Interviewer: The target is methylmalonyl-CoA epimerase from Chlorobiales: MFKRIDHVAIAVKSLDESLATFRQLIDAGVAKVTLEDVPAQKVKVAFLHIGDTKIEFLEPTAADSVVSKFLEKRGEGLHHIALETDEIYSEVSTVKSRGFEPLNEPRVGAEHRLVAFLHPKETNRVLVEIVGQDAGETKAH

The starting minibinder is: NEESKKEREENAEKFYNLQMSIYYLMMLIEEDEDMDEEEIKEYIAMLEGFEKKLEELYKKVENAEDKDEELLEELKEMMEFARNLIKELEQ

Designer: Every structure here, like every gain, loss or tie, is computed rather than measured.

Interviewer: What does S21D do in the binder's first helix?

Designer: It is expected to help and enters the parent sequence. Serine only grazes target Q41 and V66, whereas aspartate rests against both and hydrogen-bonds to Q41. That extra reach probably outweighs binder L25 losing contact with target V66.

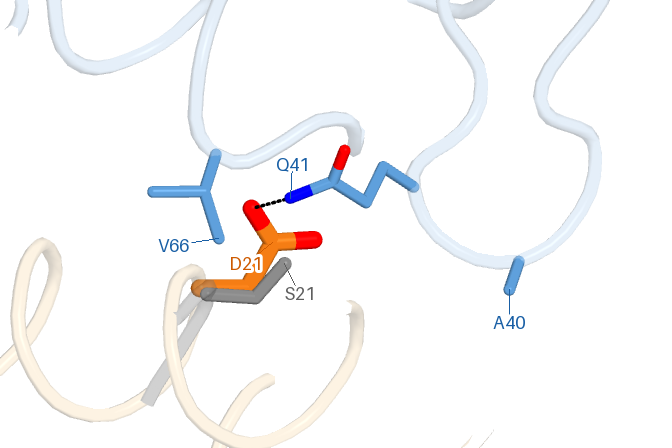
S21D beside target Q41 and V66, with the old side chain gray, the new orange and target residues blue. Here and below, any dashes link polar atoms that lie close in one sampled model; some don't hold up in repeat predictions, and the text doesn't count them.

Interviewer: And D21S/K76A?

Designer: This candidate ranks lower. Restoring serine gives up aspartate's hydrogen bond and packing, the likely cause, since neither residue at position 76, in the third helix, steadily meets the target.

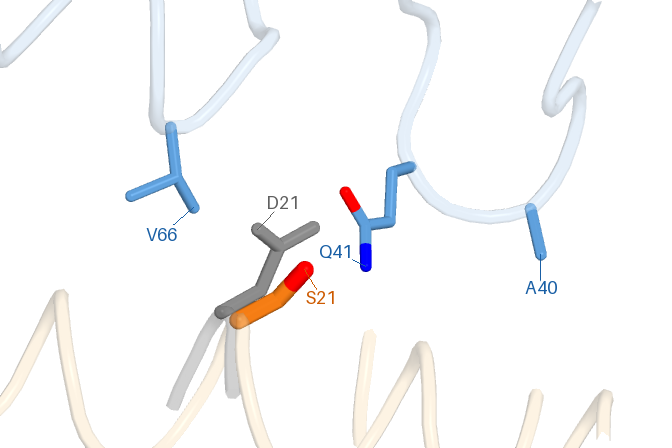
D21S near target Q41 and V66.

Interviewer: How does Y16N fare in the first helix?

Designer: It is predicted to diminish binding. Tyrosine lies against target G109, A110, V115 and F117 and hydrogen-bonds to E129. The smaller asparagine keeps G109 and bonds to target R107, apparently a poor exchange for the ring's broad coverage.

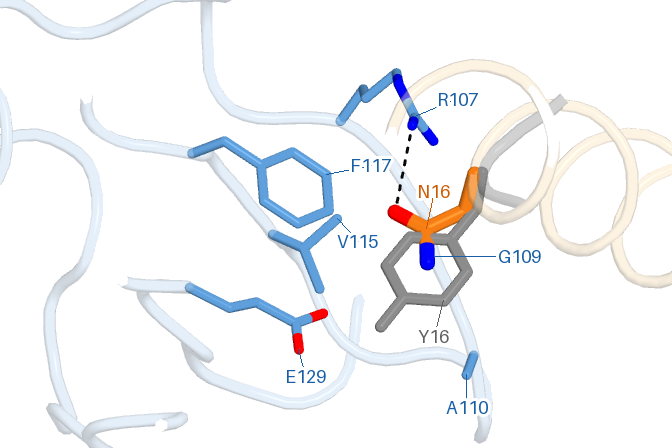
Y16N among target R107, G109, F117 and E129.

Interviewer: What about E9S, earlier in that helix?

Designer: The ranking hardly moves, so glutamate stays. Serine loses the hydrogen bond to target H112 and most of that contact, suggesting they contribute little.

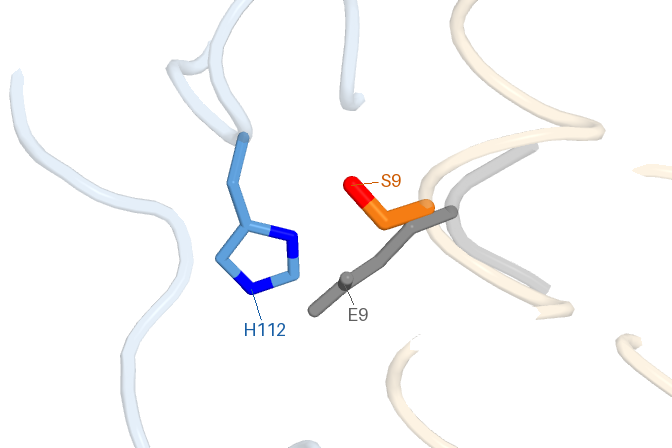
E9S beside target H112.

Interviewer: And E39K/F50V in the second helix?

Designer: It ranks far lower, and the binder cannot be placed reliably, so its new contacts are unknown. Lysine puts a positive charge where glutamate forms a salt bridge with target K73, while valine removes a ring that meets target V66. Either could be responsible.

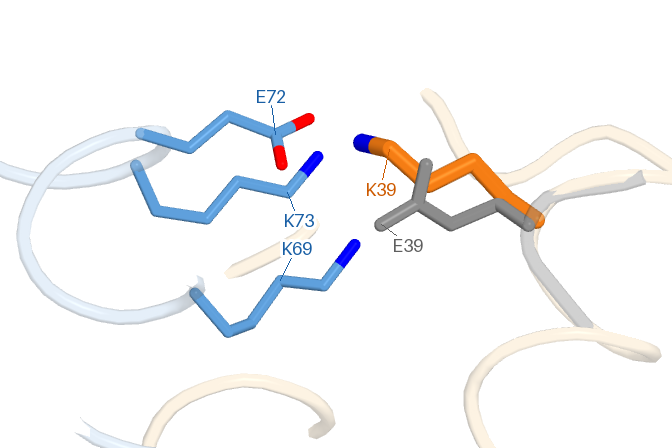
E39K overlaid on the parent's pose, near target K69, E72 and K73.

Interviewer: Back in the first helix, what comes of M27F?

Designer: It is predicted to boost binding and is kept. Methionine contacts target P120, while phenylalanine also reaches H119 and R125, so a broad, flat ring seems to suit this patch. Elsewhere, binder Y24 gains a hydrogen bond to target R74, and binder L25 regains target V66.

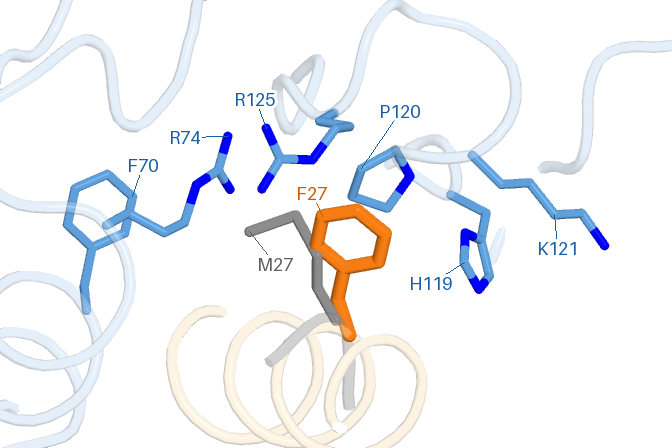
M27F with target H119, P120 and R125.

Interviewer: What happens with L25A?

Designer: Expect it to hurt. Alanine scarcely reaches target V66, which leucine covers, and binder Y24 loses its bond to target R74. Reduced hydrophobic packing is a plausible cause.

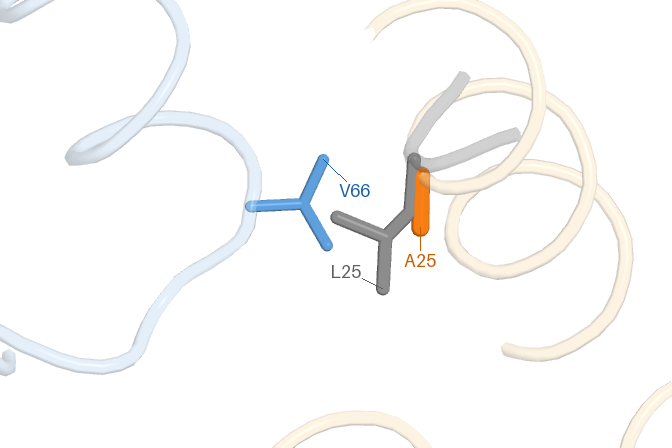
L25A beside target V66.

Interviewer: How about N17Q/K53R?

Designer: The pair is superior by the score, and both carry forward. In the first helix, the longer glutamine retains target V38 and Q41 and adds A40. In the second, arginine hydrogen-bonds to that alanine's backbone, though it remains near the similarly charged target K42. Their contributions cannot be separated.

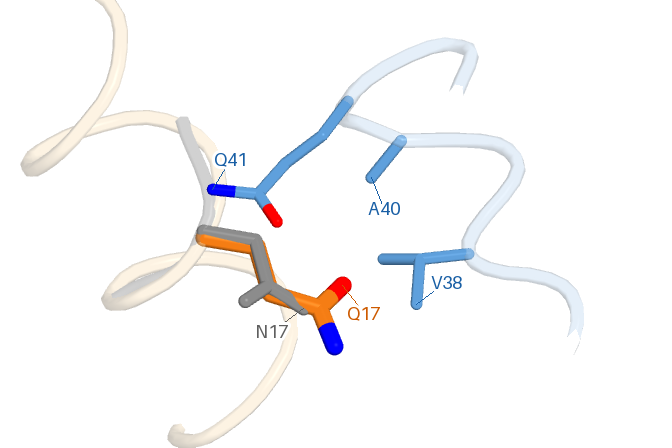
N17Q with target V38, A40 and Q41.

Interviewer: And E9M/R53M?

Designer: It roughly ties with the parent sequence, which stands. Methionine 9 meets target H112 as glutamate does, while methionine 53 drops both the bond to target A40 and the positive charge near target K42. Those effects may cancel.

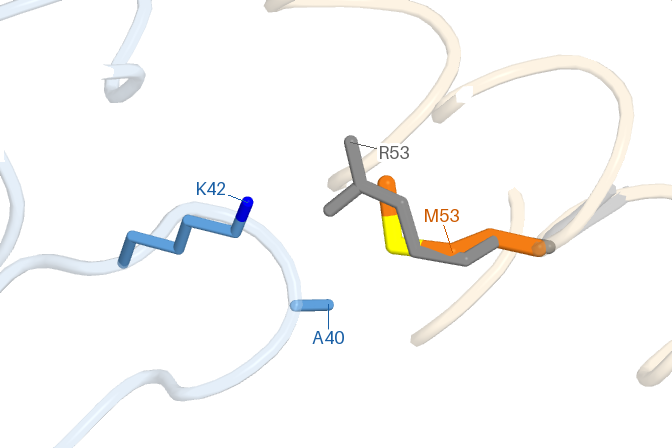
R53M near target A40 and K42.

Interviewer: What does Y24F do in the first helix?

Designer: No real change is predicted, and tyrosine stays. Phenylalanine preserves the packing against target F70, H79 and L127 but lacks the hydroxyl that bonds to R74, so that bond looks dispensable.

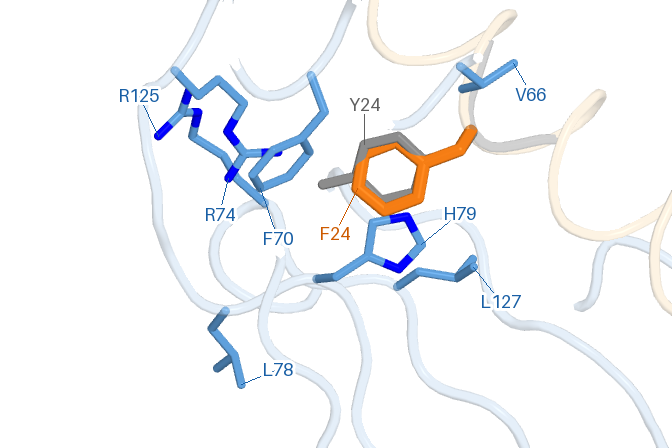
Y24F among target F70, R74, H79 and L127.

Interviewer: Where does F27L/D32L land?

Designer: It is far inferior by the score. Leucine 27 keeps target P120 and R125 but loses H119. Leucine 32, in the loop after the first helix, forfeits aspartate's salt bridge to target K73. Both losses may matter.

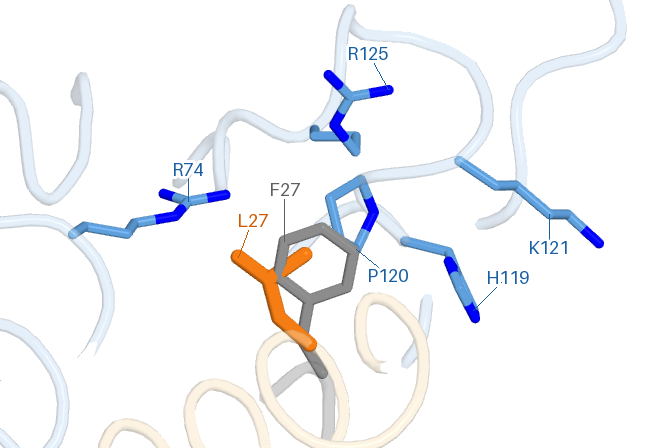
F27L beside target H119, P120 and R125.

Interviewer: And E30F, near the first helix's end?

Designer: This edit is expected to hurt. Phenylalanine trades a hydrogen bond with target H119 for packing across H119, P120, K121 and R125, while binder E9 and E13 lose contacts farther away. The added surface apparently fails to repay those losses.

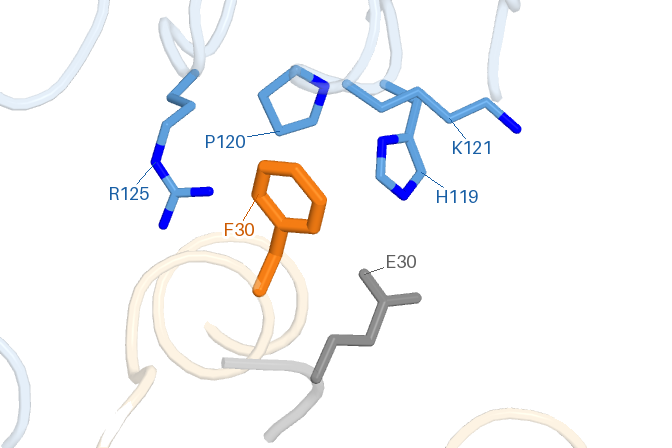
E30F with target H119, P120, K121 and R125.

Interviewer: What about E9Y/Y24M?

Designer: It ranks higher and becomes the parent sequence. Tyrosine 9 adds target V108 to the H112 contact. Methionine 24 loses the bond to target R74 but keeps F70, H79 and L127 and adds V66, perhaps because a flexible chain adapts to this largely hydrophobic patch. Neither edit can take sole credit.

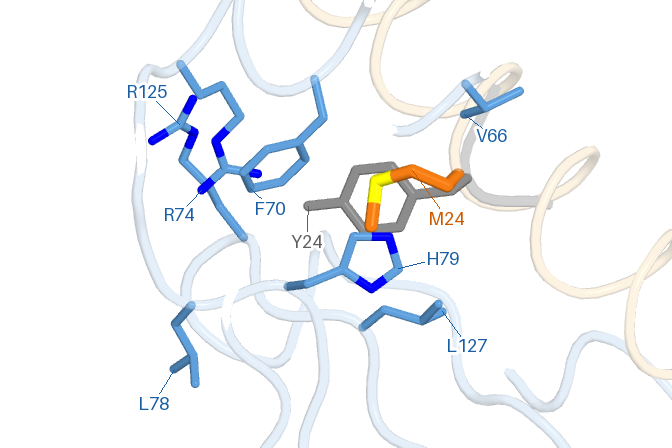
Y24M among target V66, F70, H79 and L127.

Interviewer: How does Q17L/D21G compare?

Designer: It is predicted to diminish binding sharply, with no dependable placement to inspect. In the parent sequence, both residues hydrogen-bond to target Q41. Leucine removes a polar group, and glycine removes a side chain and tends to destabilize helices, any of which might contribute.

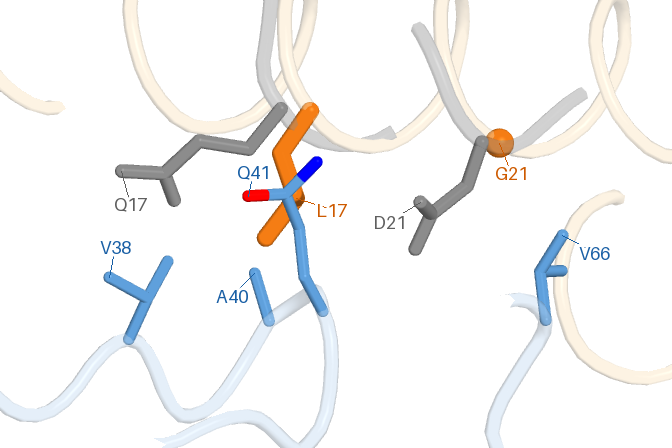
Q17L/D21G overlaid on the parent's pose, near target V38, A40, Q41 and V66.

Interviewer: And Y16W/Y43H?

Designer: This candidate ranks lower. Tryptophan retains tyrosine's partners, including the bond to target E129. In the second helix, histidine 43 loses target K69 and only brushes K73. That loss could explain the result, but so could tryptophan's bulk.

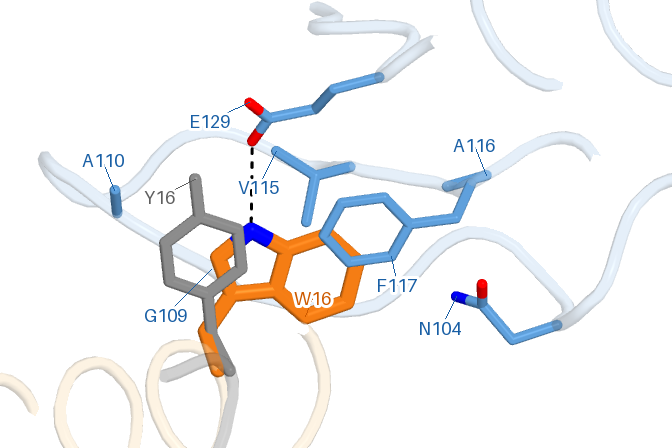
Y16W among target A110, V115, F117 and E129.

Interviewer: What does F15Q/Q19L do in the first helix?

Designer: It comes out about level and is not adopted. Glutamine 15 replaces ring packing against target R107 with a hydrogen bond, while leucine 19 keeps target F117 and adds R107. That arginine seems to accept either arrangement.

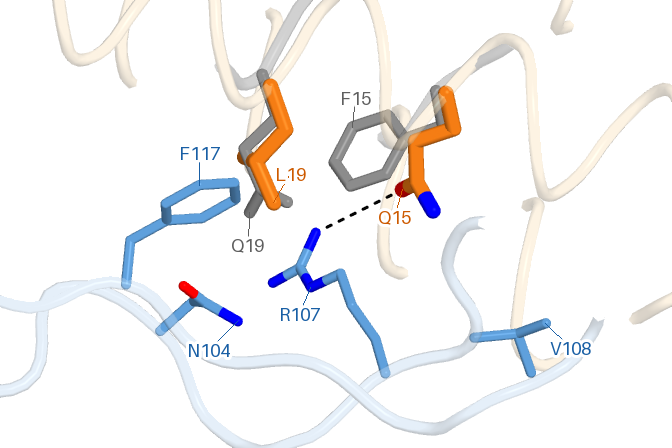
F15Q/Q19L near target R107 and F117.

Interviewer: And Y23K, farther along?

Designer: By the score, it is inferior. Lysine still meets target L103 and bonds to its backbone, but loses F117, and binder F27 loses target H119. Tyrosine's ring probably supplies packing that a slender, charged chain cannot.

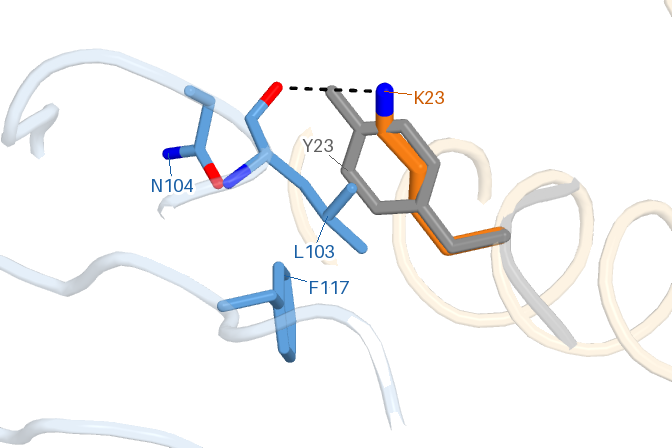
Y23K beside target L103 and F117.

Interviewer: What about A12Q/K14M?

Designer: The expected effect is neutral, so neither is kept. Position 12 meets target V108 and position 14 meets target A40 both before and after, suggesting these first-helix sites tolerate different chemistry.

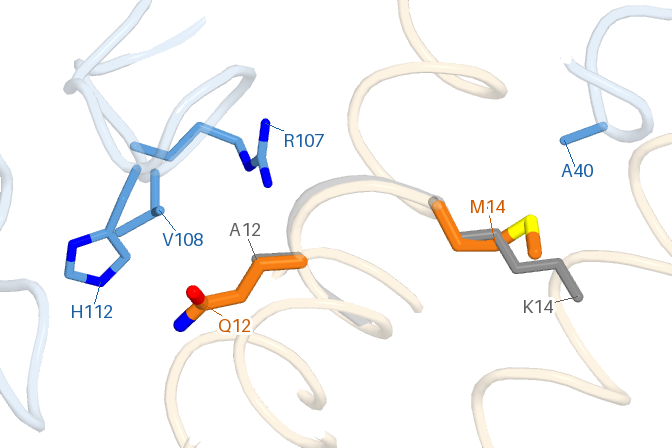
A12Q/K14M near target A40 and V108.

Interviewer: Which design is best overall?

Designer: The one carrying E9Y/N17Q/S21D/Y24M/M27F/K53R, which ranks far higher than the start: NEESKKERYENAEKFYQLQMDIYMLMFLIEEDEDMDEEEIKEYIAMLEGFEKRLEELYKKVENAEDKDEELLEELKEMMEFARNLIKELEQ

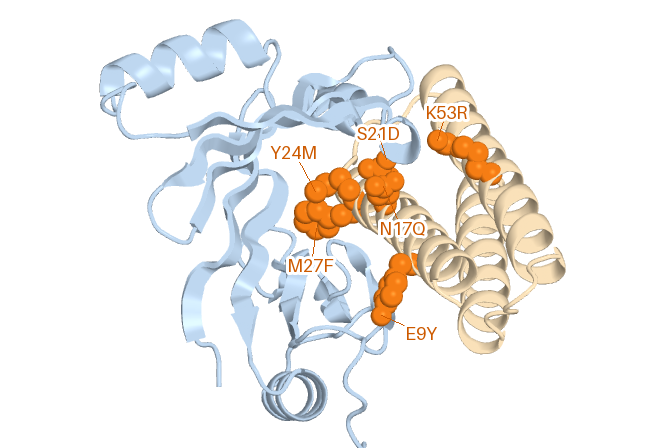
The final complex, with the target pale blue, the binder pale orange and changed side chains as orange spheres.

Interviewer: What does this target want from a binder?

Designer: The predictions favor an interface carried by the first helix, with aromatic rings at binder Y16 and Y23 against target F117, and at binder F27 against target H119 and P120. They favor hydrophobic side chains at 24 and 25 near target V66, and hydrogen-bonding carboxylates at 21 and 30 for target Q41 and H119, respectively. Binder Q17 with R53, and Y9 with M24, are supported as pairs. Positions 9, 12, 14, 15 and 19 appear more forgiving.

They argue against shrinking 16 or 25, placing lysine at 23, or placing phenylalanine at 30. It also seems prudent to avoid glycine at 21 and to keep binder D32 and E39 acidic opposite target K73, although that evidence comes only from combined edits.